# Mutations in an antibody Fv against an RNase H-like domain-containing protein

A phenylalanine on a helix, with a tryptophan beside it, marked the site examined here. The target was a reverse transcriptase/retrotransposon-derived protein RNase H-like domain-containing protein from Sylvioidea, possibly a single domain of it. All structures and outcomes were computed, and none was measured in an assay.

Target sequence: MSPPTSKKETQAFLGAIRFWKMHIPKYNQIVSPLYLVTRKKNNFHWSPKQQQAFTQIKQEIAHAVALGPVRTGPEVKNVLYSAAGNNGLS

Starting antibody Fv: VH: QVQLVQSGAEVKKPGSSVKVSCKTSGGNFRAYPYNWVRQAPGQGPEWMGRVIPVFDTANYAQKFQGRITITADKSTSTAYMELSSLTSEDTAIYYCARPEGIASPLILHYWGQGTLVTVSS VL: QSVLTQPPSASGTPGQRVTISCSGSSSKIGGYGVNWYQHLPGTAPKLLMSSDDDRASGVPARFSGSKSGTSASLAISGLRSEDEADYYCASYDFSSNAFVFGGGTKLTVL

The two are predicted to dock like this:
């Protein structure tokens, strides 16, 4: 998905990803820079903050659907990263 | 390529139940919400509910609450919709559908071929 | 009753432009976008438009969408006989966490 180029596109993106909100830790903190773009009194402005938030929330959604329900303990997390490959883990 | 293949047509008596399957291929089954939509003759489509296999969660339209169950079997990559206490008003074509990607869950892009369920005495 | 309102029918002759409207409350059509489907009997629905005006891959450019307030429109320019189908609008209602659909518009090409 390409980055939004307008307030309307940003609102549409935020509306769509709200579907996943209950599964994303710190959702409101991550998306807050995107929400600021949609405020009526601001001109549309896409800075590195917006780009970072856009990339991060997409990564968090992908991460949540790869891991599933939150589990306790670092052991679960390390096993998943080890299964993804041998880069930097051994 | 993503494919959703549904079970065949069924004829049911009033008061019975039907369970329709939706077998998927060409994607990561557990990652997507699988939605069920039906269309009765002469009416618009009606969303019934969905399951999100990775979270083992289901949501149902209020109209069907209490007589619908939507499940997923990760080992067979198959979603199921079961509707109980059937009446003639449940005669419809039942579709499963999922979004194109996890970033666009509100856009139902891939659809099964449909399953005709006829409820008659 | 359908949550979104569409005219039950529309018609045109080849080459003409036809529009199909879709209306509903602000909570159902607002900033979350309207999708459009083409449905031929005996087949699965086909996504035409998403997010009001984004054309799905493989859909001819003569299909376009727009939204104004609580009303959305699908326009078909250069009408062709193969466009004869049922057309449905859809949106998402976060208050009920449900997809909502229009009652459909049967398009006849003369």
């Amino acid at each position: 998905m390409s980055p939004p180029t307008s307030k309307k596109e940003t609102q549409a993106f935020l509306g769509a990803i709200r579907f996943w909100k209950m599964h994303i830790p710190k959702y409101n903190q991550i998306v807050s820079p995107l929400y600021l773009v949609t405020r009526k009194k601001n001109n549309f402005h896409w800075s590195p903050k917006q780009q970072q938030a856009f990339t991060q929330i997409k990564q968090e959604i992908a991460h949540a659907v790869a891991l599933g329900p939150v589990r306790t303990g670092p052991e679960v997390k390390n096993v998943l990263y080890s299964a993804a490959g041998n880069n930097g883990l051994s | 390529q993503v494919q959703l293949v549904q079970s065949g047509a069924e004829v049911k008596k009033p008061g019975s139940s039907v369970k329709v399957s939706c077998k998927t291929s060409g994607g990561n089954f557990r990652a997507y919400p699988y939605n069920w939509v039906r269309q009765a003759p002469g009416q618009g489509p009606e969303w019934m509910g969905r399951v999100i296999p990775v979270f083992d969660t289901a949501n149902y339209a209020q109209k069907f609450q209490g007589r619908i169950t939507i499940t997923a079997d990760k080992s067979t990559s198959t979603a199921y919709m079961e509707l109980s206490s059937l009446t003639s008003e449940d005669t419809a074509i039942y579709y499963c559908a999922r979004p194109e990607g996890i970033a666009s869950p509100l856009i139902l892009h891939y659809w099964g071929q449909g399953t005709l369920v006829t409820v008659s005495s | 009753q359908s949550v979104l309102t569409q005219p039950p029918s529309a018609s045109g002759t080849p080459g003409q432009r036809v529009t199909i409207s879709c209306s509903g409350s602000s909570s159902k059509i607002g900033g979350y976008g309207v999708n459009w489907y083409q449905h031929l009997p005996g087949t699965a629905p086909k996504l035409l438009m998403s997010s009001d005006d984004d054309r799905a891959s493989g859909v001819p450019a003569r299909f376009s969408g727009s939204k104004s307030g609580t009303s959305a429109s699908l326009a078909i320019s250069g009408l062709r006989s193969e466009d004869e189908a049922d057309y449905y609008c859809a949106s998402y209602d976060f208050s009920s966490n449900a997809f909502v659909f229009g009652g459909g518009t049967k398009l006849t090409v003369l």

Numbering runs sequentially along each chain. Residues labelled heavy-chain or light-chain belong to the antibody, and all others to the target.

The site was mostly helical, with target F19 and W20 lying near a largely nonpolar stretch from I61 to L67. Each step introduced one mutation into the parent, the best design up to that point.

## 1. Heavy-chain position 106, methionine

Heavy-chain L to M at position 106 left the Fv about equally potent at binding the target, as predicted. In CDR-H3, leucine had packed against target A16 and F19, whereas methionine lay against G15 and A16. Heavy-chain A31 also lost contact with V65. A flexible hydrophobic side chain of similar size apparently served as well, and the parent was kept.

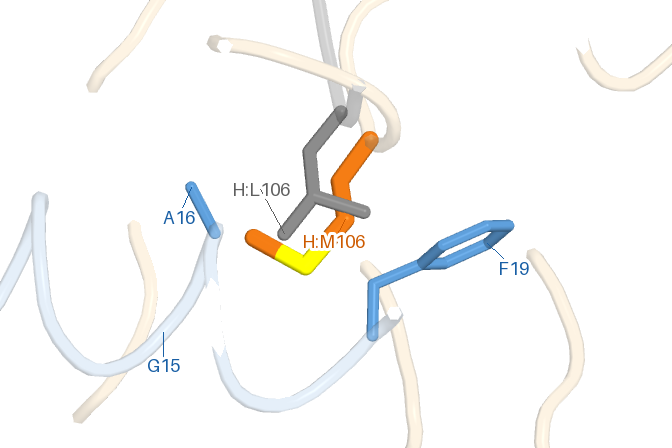
Heavy-chain L to M at position 106 beside target G15, A16 and F19, with the old side chain gray, the new one orange and target residues blue. Only one of the repeated predictions is pictured each time, with dashes for its possible hydrogen bonds; the discussion ignores those that don't recur across predictions.

## 2. Heavy-chain position 55, leucine

Heavy-chain F to L at position 55 made the Fv less sticky toward the target in the model. The CDR-H2 phenylalanine had covered target W20, H23, A64, V65 and G68, and the variant could not be placed reliably. Leucine probably lacked the broad, flat surface needed to span this patch. The mutation was dropped.

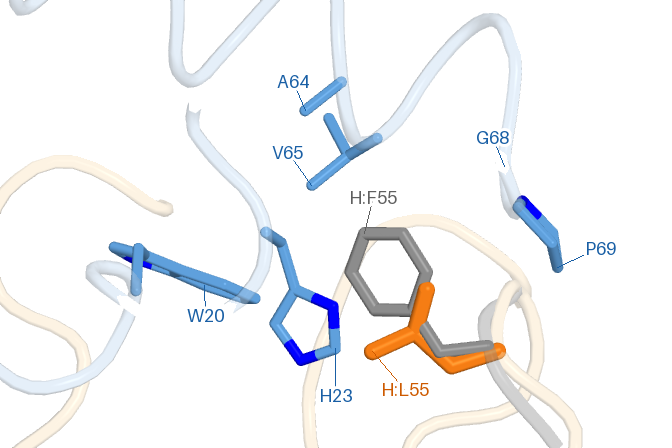
Heavy-chain F to L at position 55, laid onto the parent's pose, with target W20, H23, A64, V65, G68 and P69.

## 3. Heavy-chain position 106, asparagine

With heavy-chain L to N at position 106, the interface was predicted to bind worse. Leucine's packing on target A16 and F19 gave way to an uncertain pose. Since methionine had been tolerated, the likely difficulty was a shorter, polar side chain against a nonpolar surface. Leucine stayed.

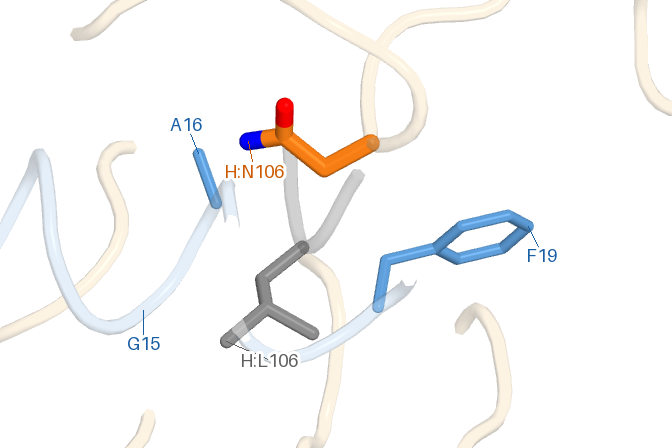
Heavy-chain L to N at position 106, with target G15, A16 and F19.

## 4. Heavy-chain position 50, leucine

Heavy-chain R to L at position 50 lowered the predicted binding potency and was discarded. The CDR-H2 arginine had rested against target F19, and no dependable pose emerged without it. Arginine can lay its long chain and flat, charged tip against an aromatic ring, which leucine may have been too short to reach.

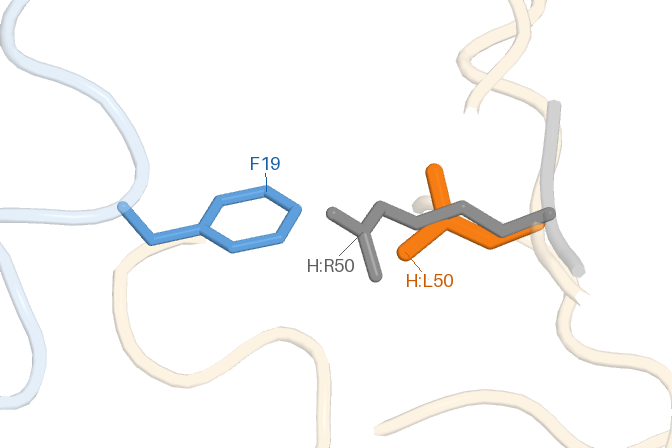
Heavy-chain R to L at position 50, laid onto the parent's pose, with target F19.

## 5. Light-chain position 53, glutamate

Light-chain D to E at position 53 left the modelled Fv about as sticky as before. Both acids at this CDR-L2 position formed a salt bridge with target K8, whose flexible side chain presumably accommodated the extra length. Heavy-chain A103 gained contact with target L89, to no evident benefit. The parent was retained.

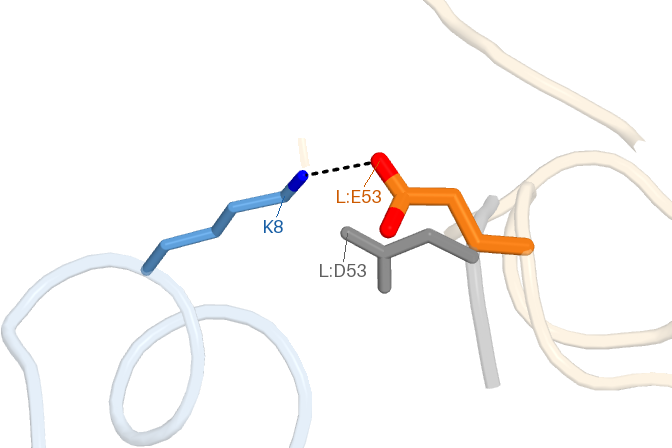
Light-chain D to E at position 53, with target K8.

## 6. Light-chain position 92, glycine

For light-chain Y to G at position 92, the computed interface bound worse. The CDR-L3 tyrosine had only grazed target F19, yet the variant's placement became uncertain. So slight a contact did not explain the loss, although the ring may have supported neighbouring loops. Tyrosine was kept.

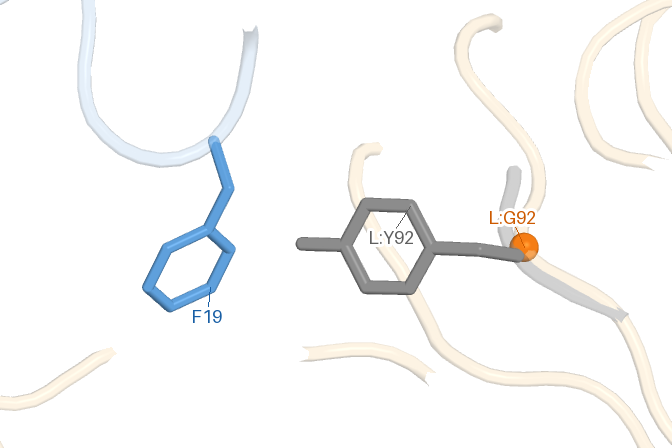
Light-chain Y to G at position 92, laid onto the parent's pose, with target F19.

## 7. Light-chain position 94, leucine

Light-chain F to L at position 94 was predicted to render the Fv a less potent binder. The CDR-L3 phenylalanine had lain across target G15, R18 and F19, while leucine yielded no trustworthy pose. Glycine leaves a flat spot on a helix, which a ring probably covered better than a branched side chain. The parent stood.

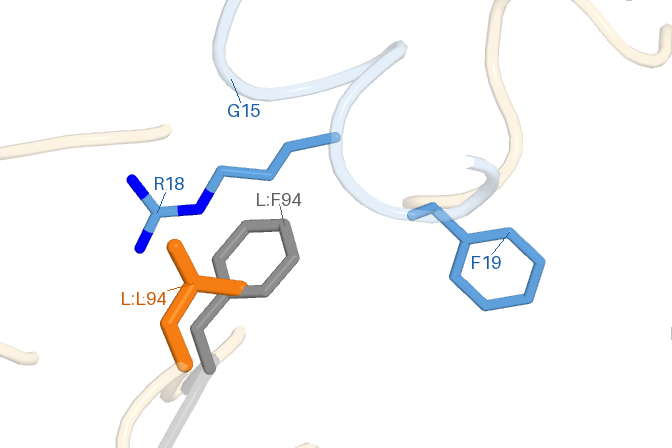
Light-chain F to L at position 94, with target G15, R18 and F19.

## 8. Heavy-chain position 33, glutamate

Heavy-chain P to E at position 33 made the Fv far less sticky in the prediction. The CDR-H1 proline had sat against target F19 and W20, and the variant had no well-defined placement. Burying a carboxylate against these rings was probably costly, and the loop also lost proline's rigidity. The mutation was rejected.

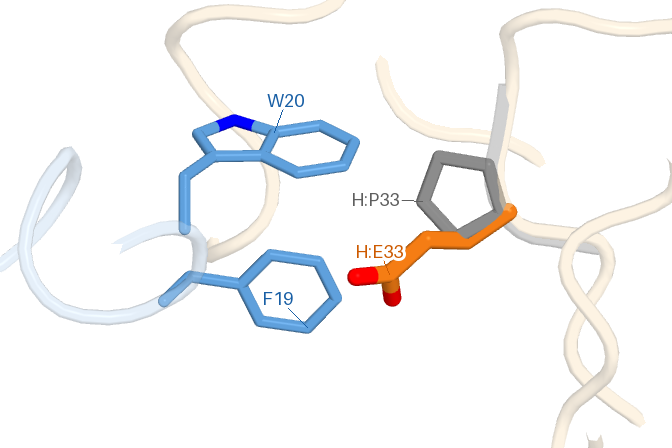
Heavy-chain P to E at position 33, laid onto the parent's pose, with target F19 and W20.

## 9. Light-chain position 94, tyrosine

With light-chain F to Y at position 94, the interface was predicted to bind far better. Tyrosine preserved the packing on target G15, R18 and F19 and added hydrogen bonding to the backbone of G15 and F19. Together with the leucine result, this suggested that the ring supplied the fit and the hydroxyl anchored it. This variant became the parent.

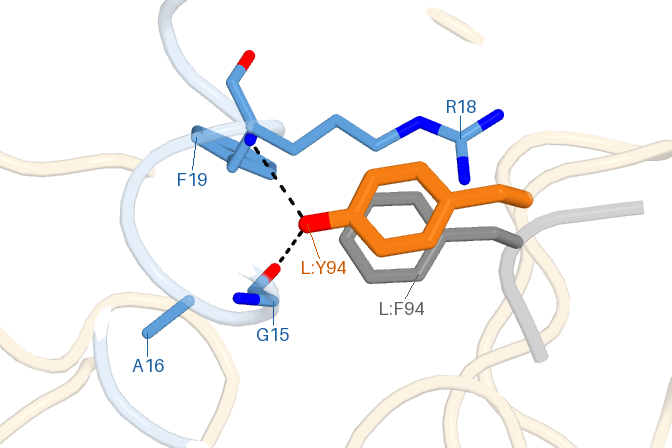
Light-chain F to Y at position 94, with target G15, A16, R18 and F19.

## 10. Light-chain position 32, lysine

Light-chain Y to K at position 32 sharply reduced the computed binding potency. The CDR-L1 tyrosine had packed on target G15, but lysine made no stable contact and the Fv adopted a different pose. Loss of the ring and a positive charge near target R18 were both plausible causes. The mutation was set aside.

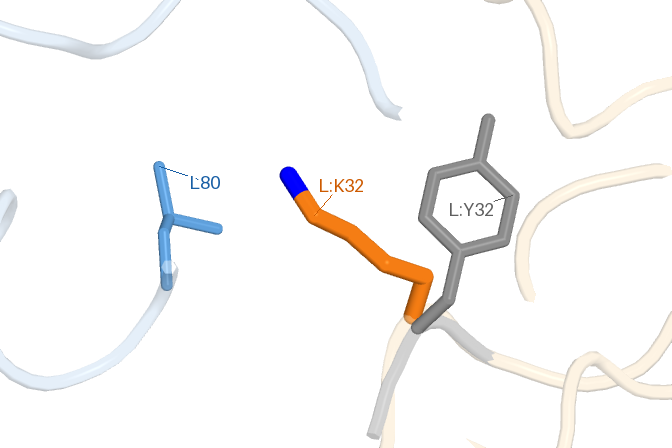
Light-chain Y to K at position 32, with the parent laid onto the new pose and target L80 drawn.

## 11. Heavy-chain position 103, valine

Heavy-chain A to V at position 103 made the modelled Fv stickier toward the target. The CDR-H3 alanine had only brushed target M1 and A16, whereas valine packed against M1 and K58, probably filling spare room. Elsewhere, light-chain Y94 gained a hydrogen bond to the A16 backbone, and heavy-chain L106 lost contact with F19. Valine was carried forward in the new parent.

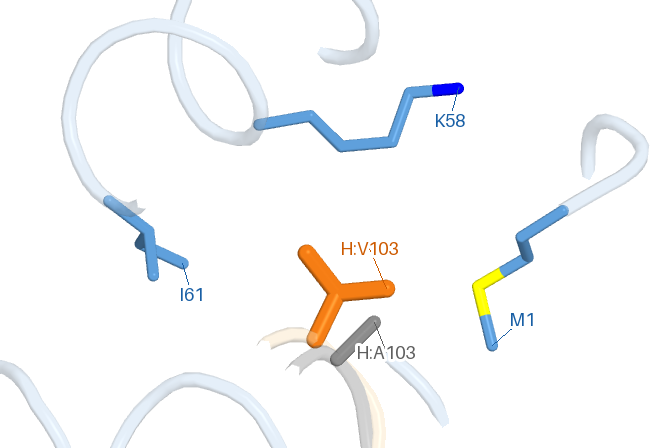
Heavy-chain A to V at position 103, with target M1, K58 and I61.

## 12. Heavy-chain position 105, glutamine

For heavy-chain P to Q at position 105, the predicted interface bound far worse. Proline had nestled against target A16, F19 and W20, and the glutamine variant could not be positioned with confidence. A compact nonpolar ring likely suited this spot and held CDR-H3 in shape, as a flexible amide could not. Proline remained.

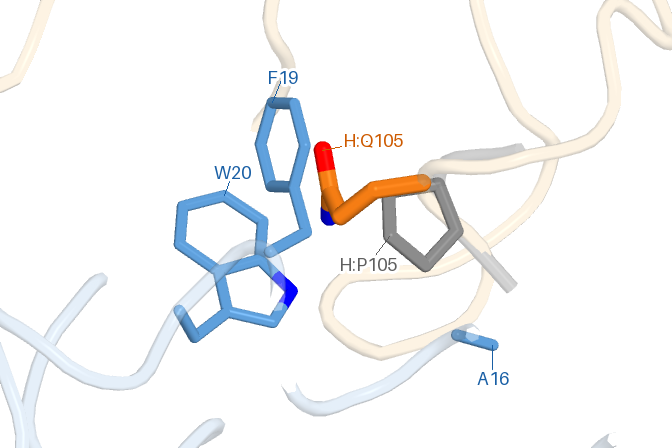
Heavy-chain P to Q at position 105, laid onto the parent's pose, with target A16, F19 and W20.

## 13. Light-chain position 32, arginine

Light-chain Y to R at position 32 rendered the Fv far less potent in predicted binding, and was not adopted. Arginine did not reproduce tyrosine's packing on target G15 or settle on another partner. Light-chain D52 lost its salt bridge with K8, although heavy-chain L106 regained F19. As with lysine, a cation seemed a poor replacement for a ring near this basic surface.

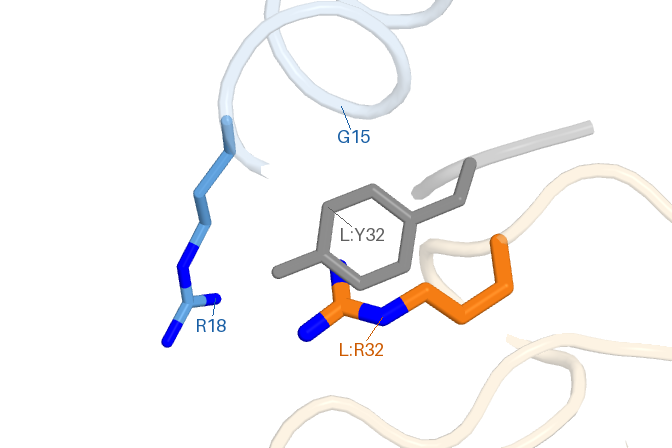
Light-chain Y to R at position 32, with target G15 and R18.

## 14. Heavy-chain position 103, tyrosine

Heavy-chain V to Y at position 103 increased the Fv's predicted stickiness. Tyrosine kept valine's contacts with target M1 and K58, reached I61, and hydrogen-bonded to the K58 backbone. Heavy-chain L106 also packed on F19 again. The progression from alanine through valine to tyrosine suggested room for a large side chain, and this variant became the parent.

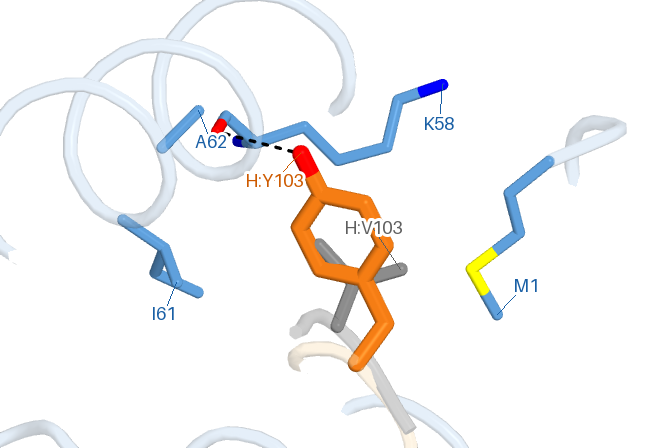
Heavy-chain V to Y at position 103, with target M1, K58, I61 and A62.

## 15. Heavy-chain position 34, phenylalanine

With heavy-chain Y to F at position 34, the computed interface bound about the same. Neither ring at this CDR-H1 position made steady contact with the target, so the hydroxyl appeared to matter little. The parent was unchanged.

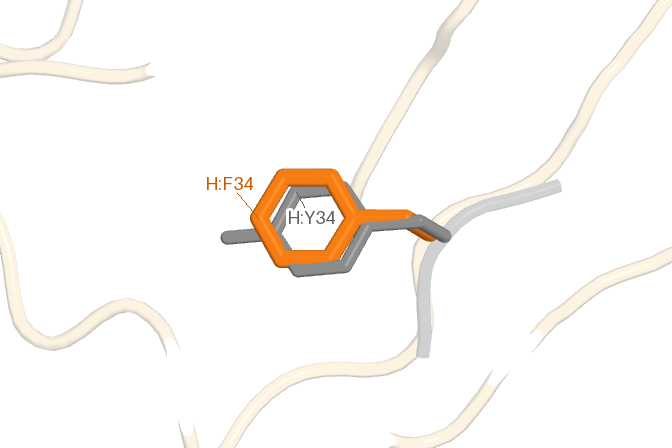
Heavy-chain Y to F at position 34, with no target residue near enough to be drawn.

## 16. Light-chain position 31, phenylalanine

Light-chain G to F at position 31 had little effect on predicted binding potency. The CDR-L1 glycine had no lasting target contact, while phenylalanine packed on Q11, and light-chain Y32 gained a hydrogen bond to R18. These additions brought no clear advantage, perhaps because they lay at the exposed rim. Glycine was retained.

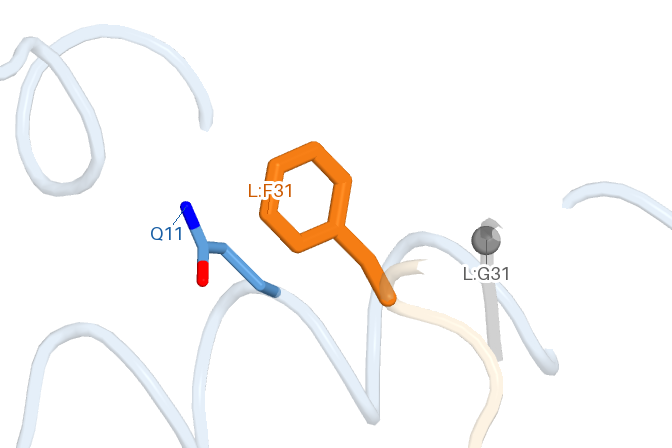
Light-chain G to F at position 31, with target Q11.

## 17. Heavy-chain position 106, tryptophan

Heavy-chain L to W at position 106 made the modelled Fv far less sticky. Leucine had touched target A16 and F19, but tryptophan met only A16. Although heavy-chain F55 gained V65, heavy-chain P105 lost W20, light-chain D53 lost its K8 salt bridge, and light-chain Y94 lost its hydrogen bond to G15. The bulky ring probably displaced its surroundings, and the mutation was discarded.

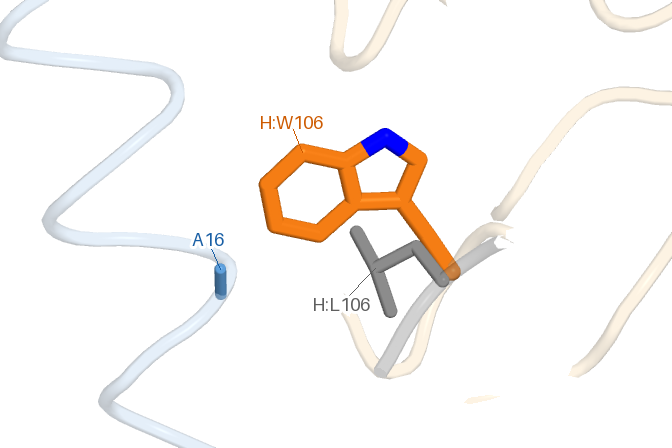
Heavy-chain L to W at position 106, with the parent laid onto the new pose and target A16 drawn.

## The final design

The best design came from step 14 and combined light-chain F to Y at position 94 with heavy-chain A to Y at position 103. It had a confidently modelled interface and was predicted to bind far better than the starting Fv.

Final sequence: VH: QVQLVQSGAEVKKPGSSVKVSCKTSGGNFRAYPYNWVRQAPGQGPEWMGRVIPVFDTANYAQKFQGRITITADKSTSTAYMELSSLTSEDTAIYYCARPEGIYSPLILHYWGQGTLVTVSS VL: QSVLTQPPSASGTPGQRVTISCSGSSSKIGGYGVNWYQHLPGTAPKLLMSSDDDRASGVPARFSGSKSGTSASLAISGLRSEDEADYYCASYDYSSNAFVFGGGTKLTVL

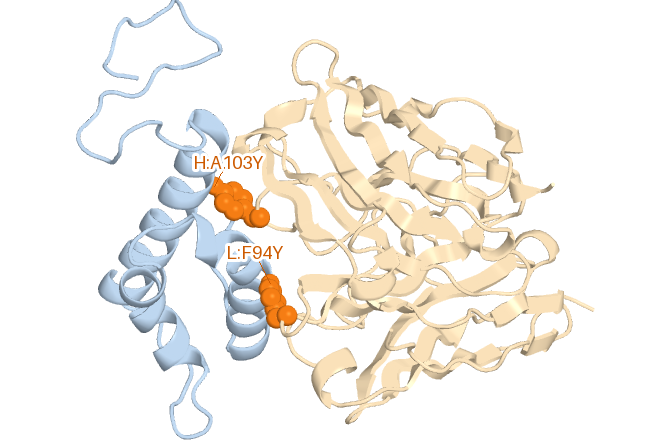
The final complex, with the target pale blue, the Fv pale orange and side chains differing from the start as orange spheres.

## What the predictions favored

Target F19 and W20 formed the core of the interface. Around them, the predictions favored prolines at heavy-chain 33 and 105, arginine at heavy-chain 50, an aromatic ring at heavy-chain 55 and a medium-sized hydrophobic residue at heavy-chain 106. Heavy-chain R30, A31, I52, V54 and I102 also made contacts but were not varied.

The predicted gains came from tyrosines at light-chain 94 and heavy-chain 103, each pairing ring packing with hydrogen bonding to the target backbone. Either acid at light-chain 53 suited target K8. Light-chain Y32 and Y92 appeared worth keeping, although neither was among the final model's main contacts.

The predictions disfavored polar or charged replacements for the prolines, asparagine or tryptophan at heavy-chain 106, cations at light-chain 32, glycine at light-chain 92, and leucine at heavy-chain 50, heavy-chain 55 or light-chain 94.